The starting design was a nanobody (VHH) set against a helix and a neighbouring strand of its target, a bacterial DUF5615 domain-containing protein. Every structure and outcome here was predicted by computer, and nothing was measured in a lab.

Target sequence: MTTIWVDAHLSPAIATWITITFSITALALRDLGLRDAEDAEIFQAAKAQGVILMTKDSDFVDLVDRLGSPPQIIWLTCGNTSNARLKEILSVTLPEALKLLRSGEALVEITGN

Starting nanobody sequence: QVQLQESGGGLVQPGGSLRLSCAASGFTVRSYTMSWVRQAPGEGREWVSDIDPGEGETYYADSVKGRFTIARDNVKNTLYLLMDSLKSDDTAVYYCARLNITPSGRISVDYWGQGTQVTVSS

In silico complex, binder last:
């Protein structure tokens, strides 16, 4: 039961695309009523549901480092990219990220380099 | 110097078969996660299949599962994609890629091949 929450700084279209492309559940924070929530509130909600949080924000990396998993984090360090470029990166890297998270990693970083 | 060179593409009828090859130099294929990725005209790149280092566990996109087989030949240092039951939706340029995965969990694609064209048409 793998669910990804997509940070508000990412387009909700990314969540829809992930769901269709990888046959997993991905939900945008905007659609969960968490768009304006503070990072700690989002982290605790994600912890309670045991989800993977996909984010560009290093604050969530700091939170998982300090507080532990859950939630698990996919940290995107590929910079400010178009949706098309992000989809290209994720189409290659997300399957591998999910394998690492399934094996027990708390944090996976996906970079464009 | 790391190089990846794909070959084996071509024109094939629906229901046909092809074997793609990716000859690797400058590194040992067995030591890395290797991927096949395809790009149809006007589309973004789509992941097709991975093979893990070492024992070589294999993974497939749902769109190709049961029809495609990823394999490698450690003597020839070559990655393969065996494609059966080809459909028009499989028309694309196929690339092999080497993933870089650090012990800290950082993932990127560090080398791409030049690609080989597969065209499935009646």
């Amino acid at each position: 039961m793998t669910t990804i929450w997509v940070d508000a700084h990412l387009s909700p279209a990314i969540a829809t695309w992930i769901t269709i492309t990888f046959s997993i559940t991905a939900l945008a924070l905007r659609d969960l009523g968490l768009r304006d929530a503070e990072d700690a509130e989002i982290f605790q909600a994600a912890k309670a549901q045991g989800v993977i949080l996909m984010t560009k924000d290093s604050d969530f990396v700091d939170l998982v480092d300090r507080l532990g998993s859950p939630p698990q984090i996919i940290w995107l360090t590929c910079g400010n990219t178009s949706n098309a470029r992000l989809k290209e990166i994720l189409s290659v890297t997300l399957p591998e990220a999910l394998k690492l998270l399934r094996s027990g990693e708390a944090l996976v970083e996906i970079t464009g380099n | 110097q790391v190089q990846l060179q794909e070959s084996g593409g071509g024109l094939v009828q629906p229901g046909g078969s092809l074997r793609l090859s990716c000859a690797a130099s400058g590194f040992t294929v067995r030591s890395y996660t290797m991927s096949w990725v395809r790009q149809a005209p006007g589309e973004g790149r789509e992941w097709v299949s991975d093979i893990d280092p070492g024992e070589g566990e294999t993974y497939y996109a749902d769109s190709v599962k049961g029809r495609f087989t990823i394999a490698r030949d450690n003597v020839k240092n070559t990655l393969y994609l065996l494609m059966d039951s080809l459909k028009s939706d499989d028309t694309a340029v196929y690339y092999c890629a080497r993933l870089n995965i650090t012990p800290s969990g950082r993932i990127s694609v560090d080398y791409w091949g030049q690609g080989t064209q597969v065209t499935v048409s009646s």

Numbering runs sequentially along each chain, with no antibody scheme, and residues are the binder's unless marked as the target's. CDR3 lay along the target strand, where G105 and I107 made backbone hydrogen bonds and R106 formed a salt bridge with target E109. On the helix, V37, V109 and W112 gathered around target V92, W47 met target P95, and L99 and I101 rested on target E96. From CDR2, D52 and Y59 engaged target K99, while D50 and D52 both sat near the like charge of target E96.

The first mutant, I107N/S108H in CDR3, had a strongly detrimental effect on predicted affinity. I107 had nestled among target T93, E96, A97, L100 and V108, and S108 had hydrogen-bonded to the backbone of target N113. The mutant could not be placed reliably, so its contacts were unknown. A polar amide probably suited the largely nonpolar site of I107 poorly, although the histidine may have contributed.

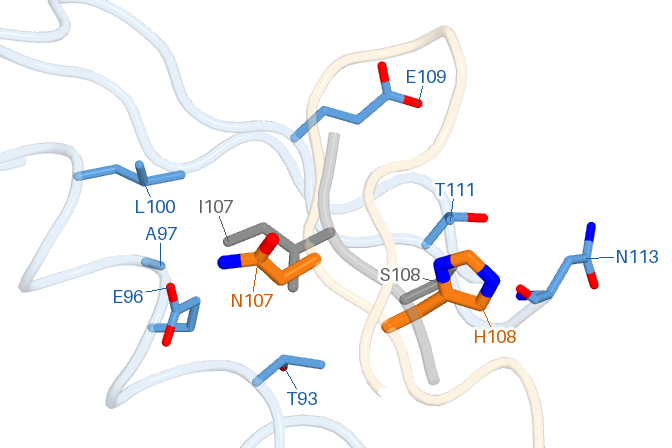
I107N/S108H laid onto the starting pose near target T93, E96, A97, L100 and N113, with old side chains gray, new ones orange and target residues blue. In every panel, a dashed line is a polar contact in that particular model; the text follows the consensus of the predictions, so the two can differ.

Once the binder acquired T33V/G105R, the complex was predicted to be far more stable. In CDR1, T33 had only grazed target E96, whereas valine packed against it. In CDR3, R105 kept the backbone bond to target E109, lay against target L100, E105 and V108, and formed a salt bridge with that E105. Framework R45 also gained a salt bridge to target E88. Either mutation could have driven the gain, and both went forward in what became the current lead.

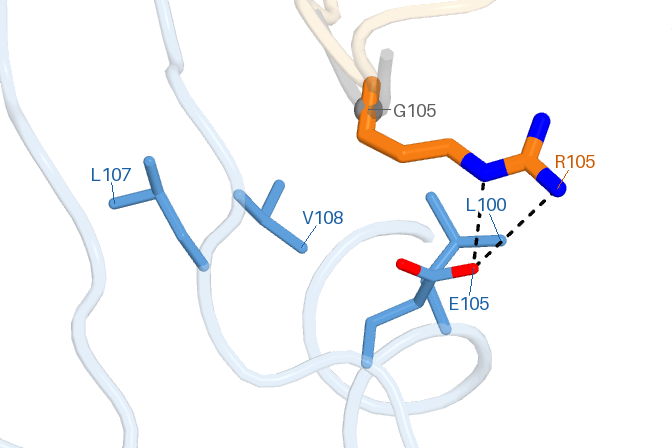
G105R beside target L100, E105, L107 and V108.

The V33T/S104G mutant was expected to bind far less tightly than the current lead. Restoring threonine gave up most of the contact with target E96, while CDR3 position 104 had no lasting contact before or after. Valine's methyl group may suit the carbon stem of that glutamate better than a hydroxyl does, but glycine could also have made the loop too flexible.

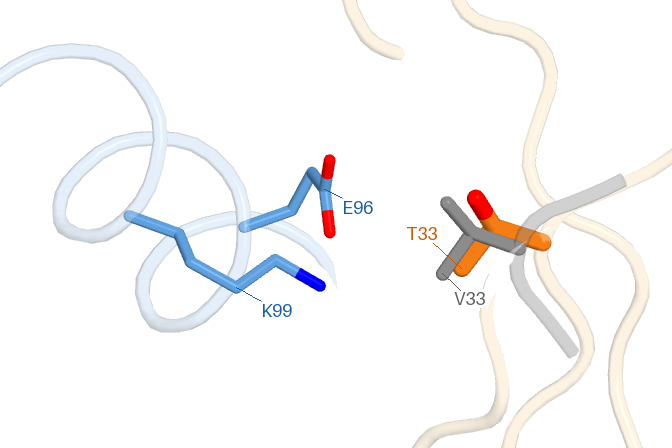
V33T beside target E96 and K99.

For R105G/S108L, predicted affinity was much lower than that of the current lead. Glycine retained the backbone bond to target E109 but lost the arginine's packing and its salt bridge to target E105. The bridge from R45 to target E88 also disappeared. Leucine at 108 touched target T111 just as serine did in the lead, so the missing arginine seemed the likelier cause.

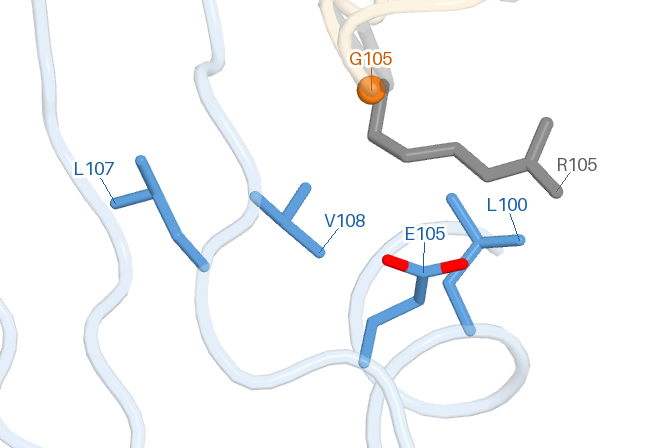
R105G with target L100, E105, L107 and V108.

With I101K/V109L in CDR3, the binder's modelled hold on the target loosened sharply. Lysine kept the contact with target E96, added a salt bridge to it and reached target L100. Leucine at 109 stayed on target V92, but L99 lost its contact with target E96. The longer side chains may have disturbed a close fit against the helix, at a cost that the new charge pair did not repay.

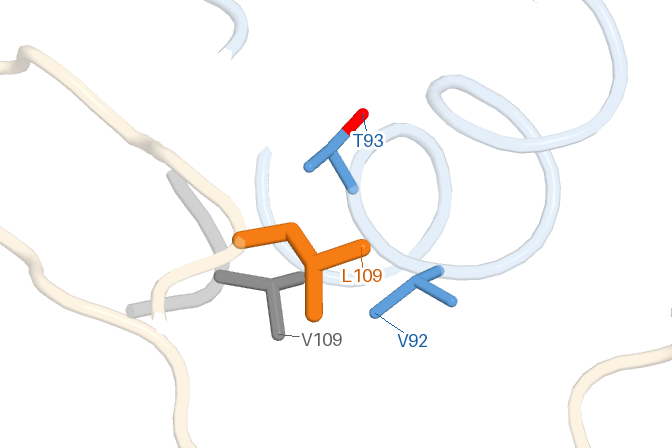
V109L next to target V92 and T93.

The computed effect of I101Q/I107N on affinity was severely detrimental. Two isoleucines, one on target E96 and the other between the target's helix and strand, became polar amides, and no dependable binding pose emerged. Both mutants containing I107N had now behaved this way, which suggested a need for hydrophobic bulk at 107, though neither tested that mutation alone.

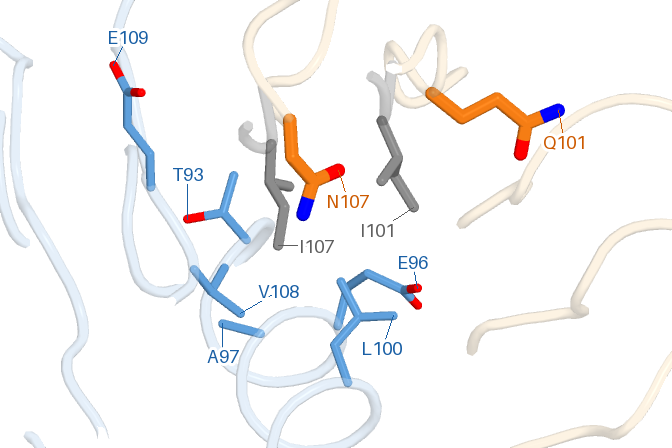
I101Q/I107N laid onto the earlier design's pose, with target T93, E96, A97, L100, V108 and E109.

When the binder took on I101V alone, the predicted complex became more stable. Valine, one carbon smaller than isoleucine but still branched and nonpolar, rested on target E96 as before. The contacts did not explain the gain, although an easier fit in a tight space was plausible. I101V joined T33V and G105R in the current lead.

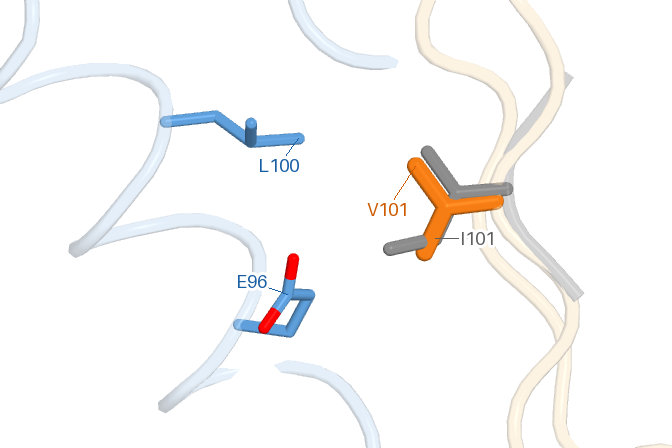
I101V beside target E96 and L100.

The S35L/D110L mutant was predicted to bind much more weakly than this new lead. In CDR1, leucine at 35 pressed against target V92, which serine had hardly reached, while L99 lost the contact it made there in the lead. CDR3 position 110 only brushed target N113 in either form. The added bulk may have crowded L99 aside, or removing the aspartate may have unsettled the loop.

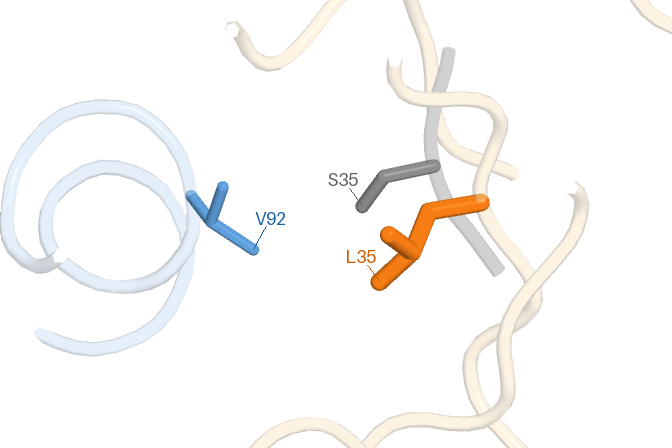
S35L next to target V92.

For V29L/D50N, computed affinity was higher than that of the current lead. D50 in CDR2 had held a negative charge close to target E96, whereas the similarly sized, neutral asparagine lightly touched target P95 and E96. CDR1 position 29 made no consistent contact as valine or leucine. Relief of charge repulsion was the natural inference, though an indirect effect of L29 remained possible. Both mutations were carried forward.

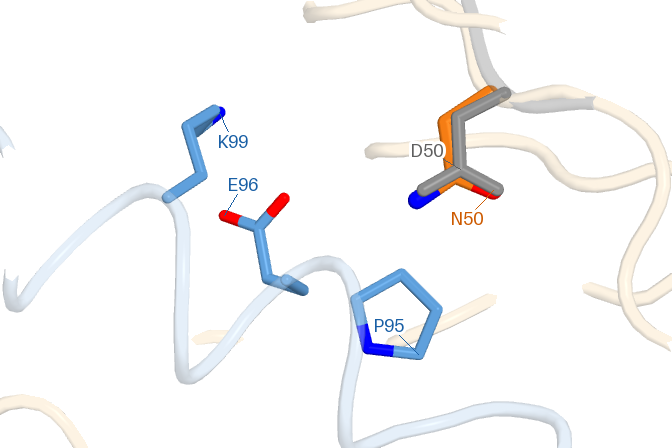
D50N with target P95, E96 and K99.

With V33R, the predicted grip on the target weakened greatly. Arginine still lay against target E96 and formed a salt bridge with it, and W47 gained a contact with target S91. However, the new positive charge also came close to target K99. Repulsion from that lysine, or the bulk of arginine where valine had fitted, probably outweighed the bridge.

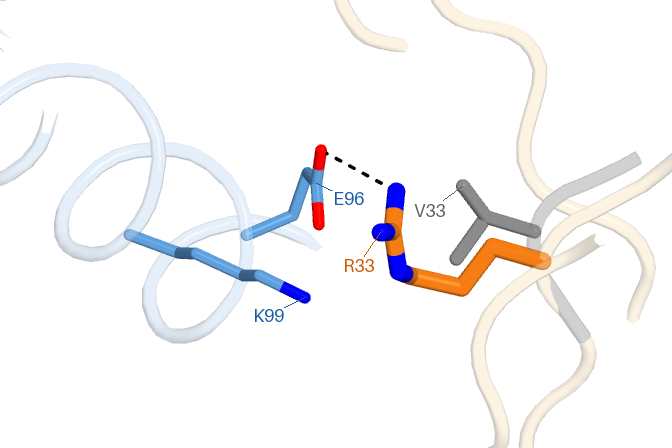
V33R beside target E96 and K99.

The effect of R106V in CDR3 on expected affinity was heavily detrimental. Arginine had lain across target E109 and T111 and paired with the glutamate's charge. Valine still touched target E109 but lost both the salt bridge and the contact with target T111. As a single mutation, it suggested that length, positive charge or both mattered here.

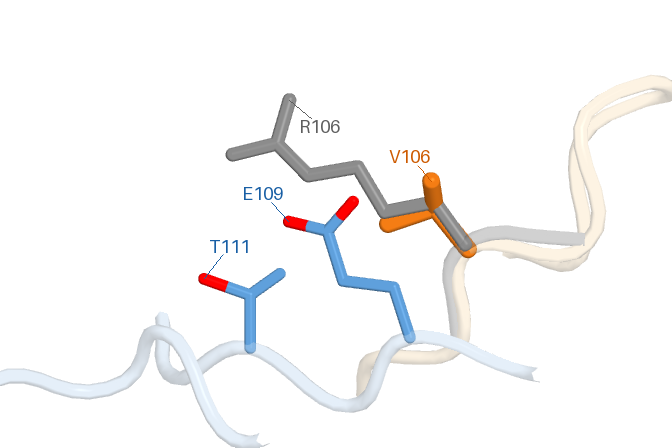
R106V with target E109 and T111.

When the binder acquired Y59D/R106L, the modelled complex was less stable. Leucine preserved the packing on target E109 and T111 but could not form the salt bridge. In CDR2, aspartate gave up the tyrosine's contact with target K99 and only skimmed target R102. Either loss could have accounted for the decline.

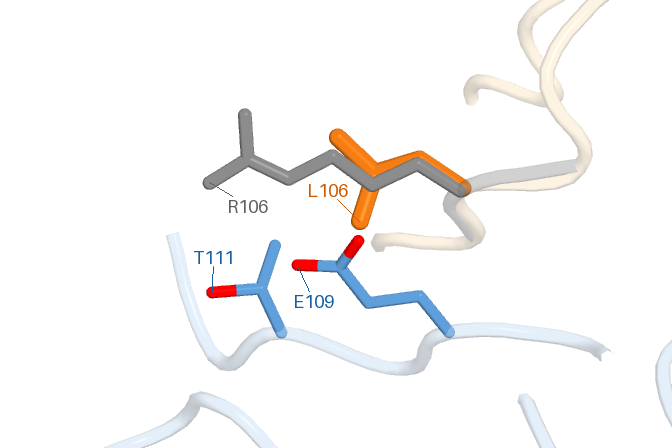
R106L beside target E109 and T111.

Taken alone, R106N was expected to leave binding far weaker than in the current lead. Asparagine, like valine, touched target E109 without a salt bridge and no longer reached target T111, so polarity alone seemed no substitute for arginine. The leucine mutant had kept that reach and suffered less, hinting that packing counted alongside charge, though its second mutation blurred the comparison.

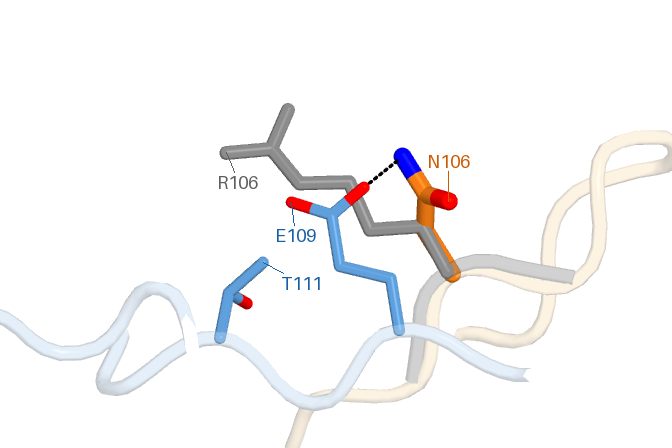
R106N next to target E109 and T111.

For R105F/S108G, predicted affinity was lower than that of the current lead. Phenylalanine kept the backbone bond to target E109 and still covered target L100 and E105, but it lost the salt bridge and the contact with target V108. Glycine at 108 traded serine's packing on target T111 for faint contact with target T93 and T111. The ring appeared to replace only part of what arginine supplied, although the glycine may have shared responsibility.

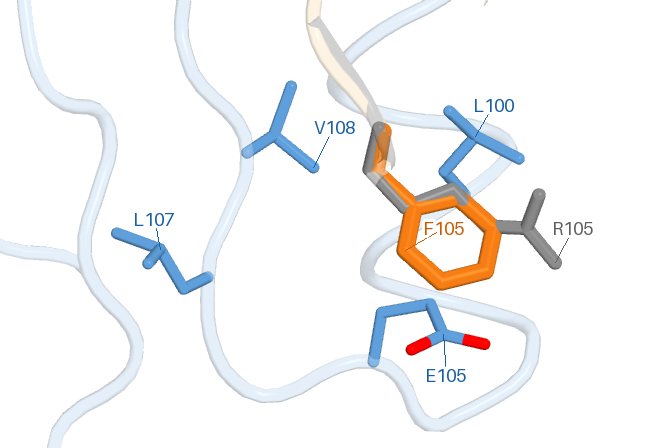
R105F with target L100, E105, L107 and V108.

With L99N/S108D in CDR3, the computed hold on the target slackened drastically. L99 had spanned target V92 and E96, and S108 had rested on target T111, but the mutant had no trustworthy pose from which to read contacts. Asparagine may have spoiled the nonpolar cluster around target V92, and aspartate may have been unwelcome on a target face rich in glutamates.

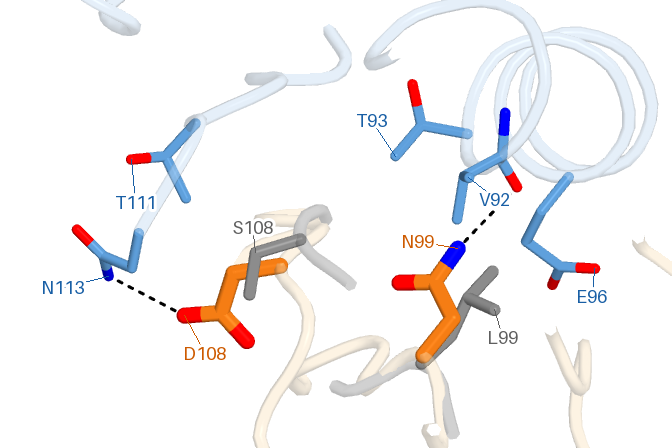
L99N/S108D laid onto the earlier design's pose, with target V92, T93, E96, T111 and N113.

L99F had essentially no predicted effect on affinity. The ring kept leucine's contacts with target V92 and E96 and added target T93. Hydrogen bonds appeared from N50 to target E96 and, through the backbone, between R45 and target S91. In exchange, R45 lost its bridge to target E88, V101 left target E96, and V109 left target V92. Gains and losses apparently cancelled, and the lead kept its leucine.

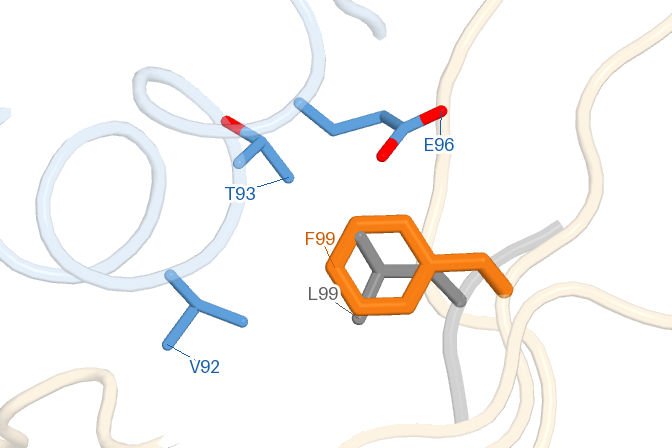
L99F beside target V92, T93 and E96.

The best design overall therefore carried V29L/T33V/D50N/I101V/G105R. It was predicted to bind far better than the starting nanobody, and its interface was modelled with confidence.

Final nanobody sequence: QVQLQESGGGLVQPGGSLRLSCAASGFTLRSYVMSWVRQAPGEGREWVSNIDPGEGETYYADSVKGRFTIARDNVKNTLYLLMDSLKSDDTAVYYCARLNVTPSRRISVDYWGQGTQVTVSS

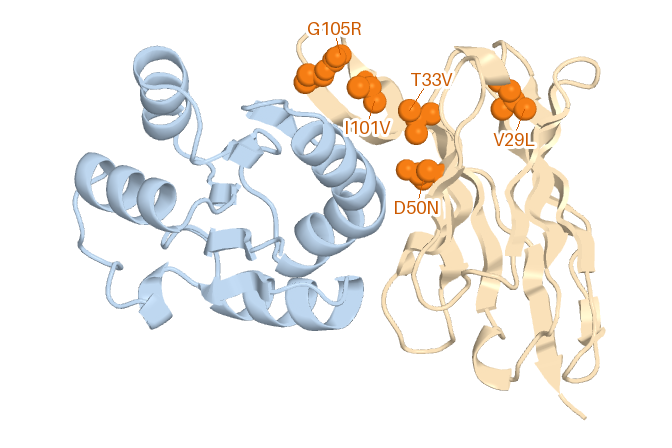
The whole final complex, with the target pale blue, the binder pale orange and the side chains that differ from the start as orange spheres.

Along the target strand, the predictions favored a CDR3 that paired backbone to backbone with target E109 and T111 and set a hydrophobic I107 between strand and helix. They favored arginine at both 105 and 106, where a long side chain could pack and also pair with target E105 and E109, respectively. On the helix, the preferred design surrounded target V92 with nonpolar V37, L99, V109 and W112, with phenylalanine tolerated at 99. It retained W47 on target P95, R45 on target E88, and D52 and Y59 on target K99. Around target E96, the predictions favored compact, uncharged residues: valine at 33 and 101, and probably asparagine in place of aspartate at 50.

The changes to avoid, several of them seen only in pairs, were polar replacements at 99 or 107, loss of either CDR3 arginine, and extra bulk at 35 or 109. The predictions also disfavored the mutants that placed a long, positive side chain at 33 or 101, even though each formed a salt bridge with target E96.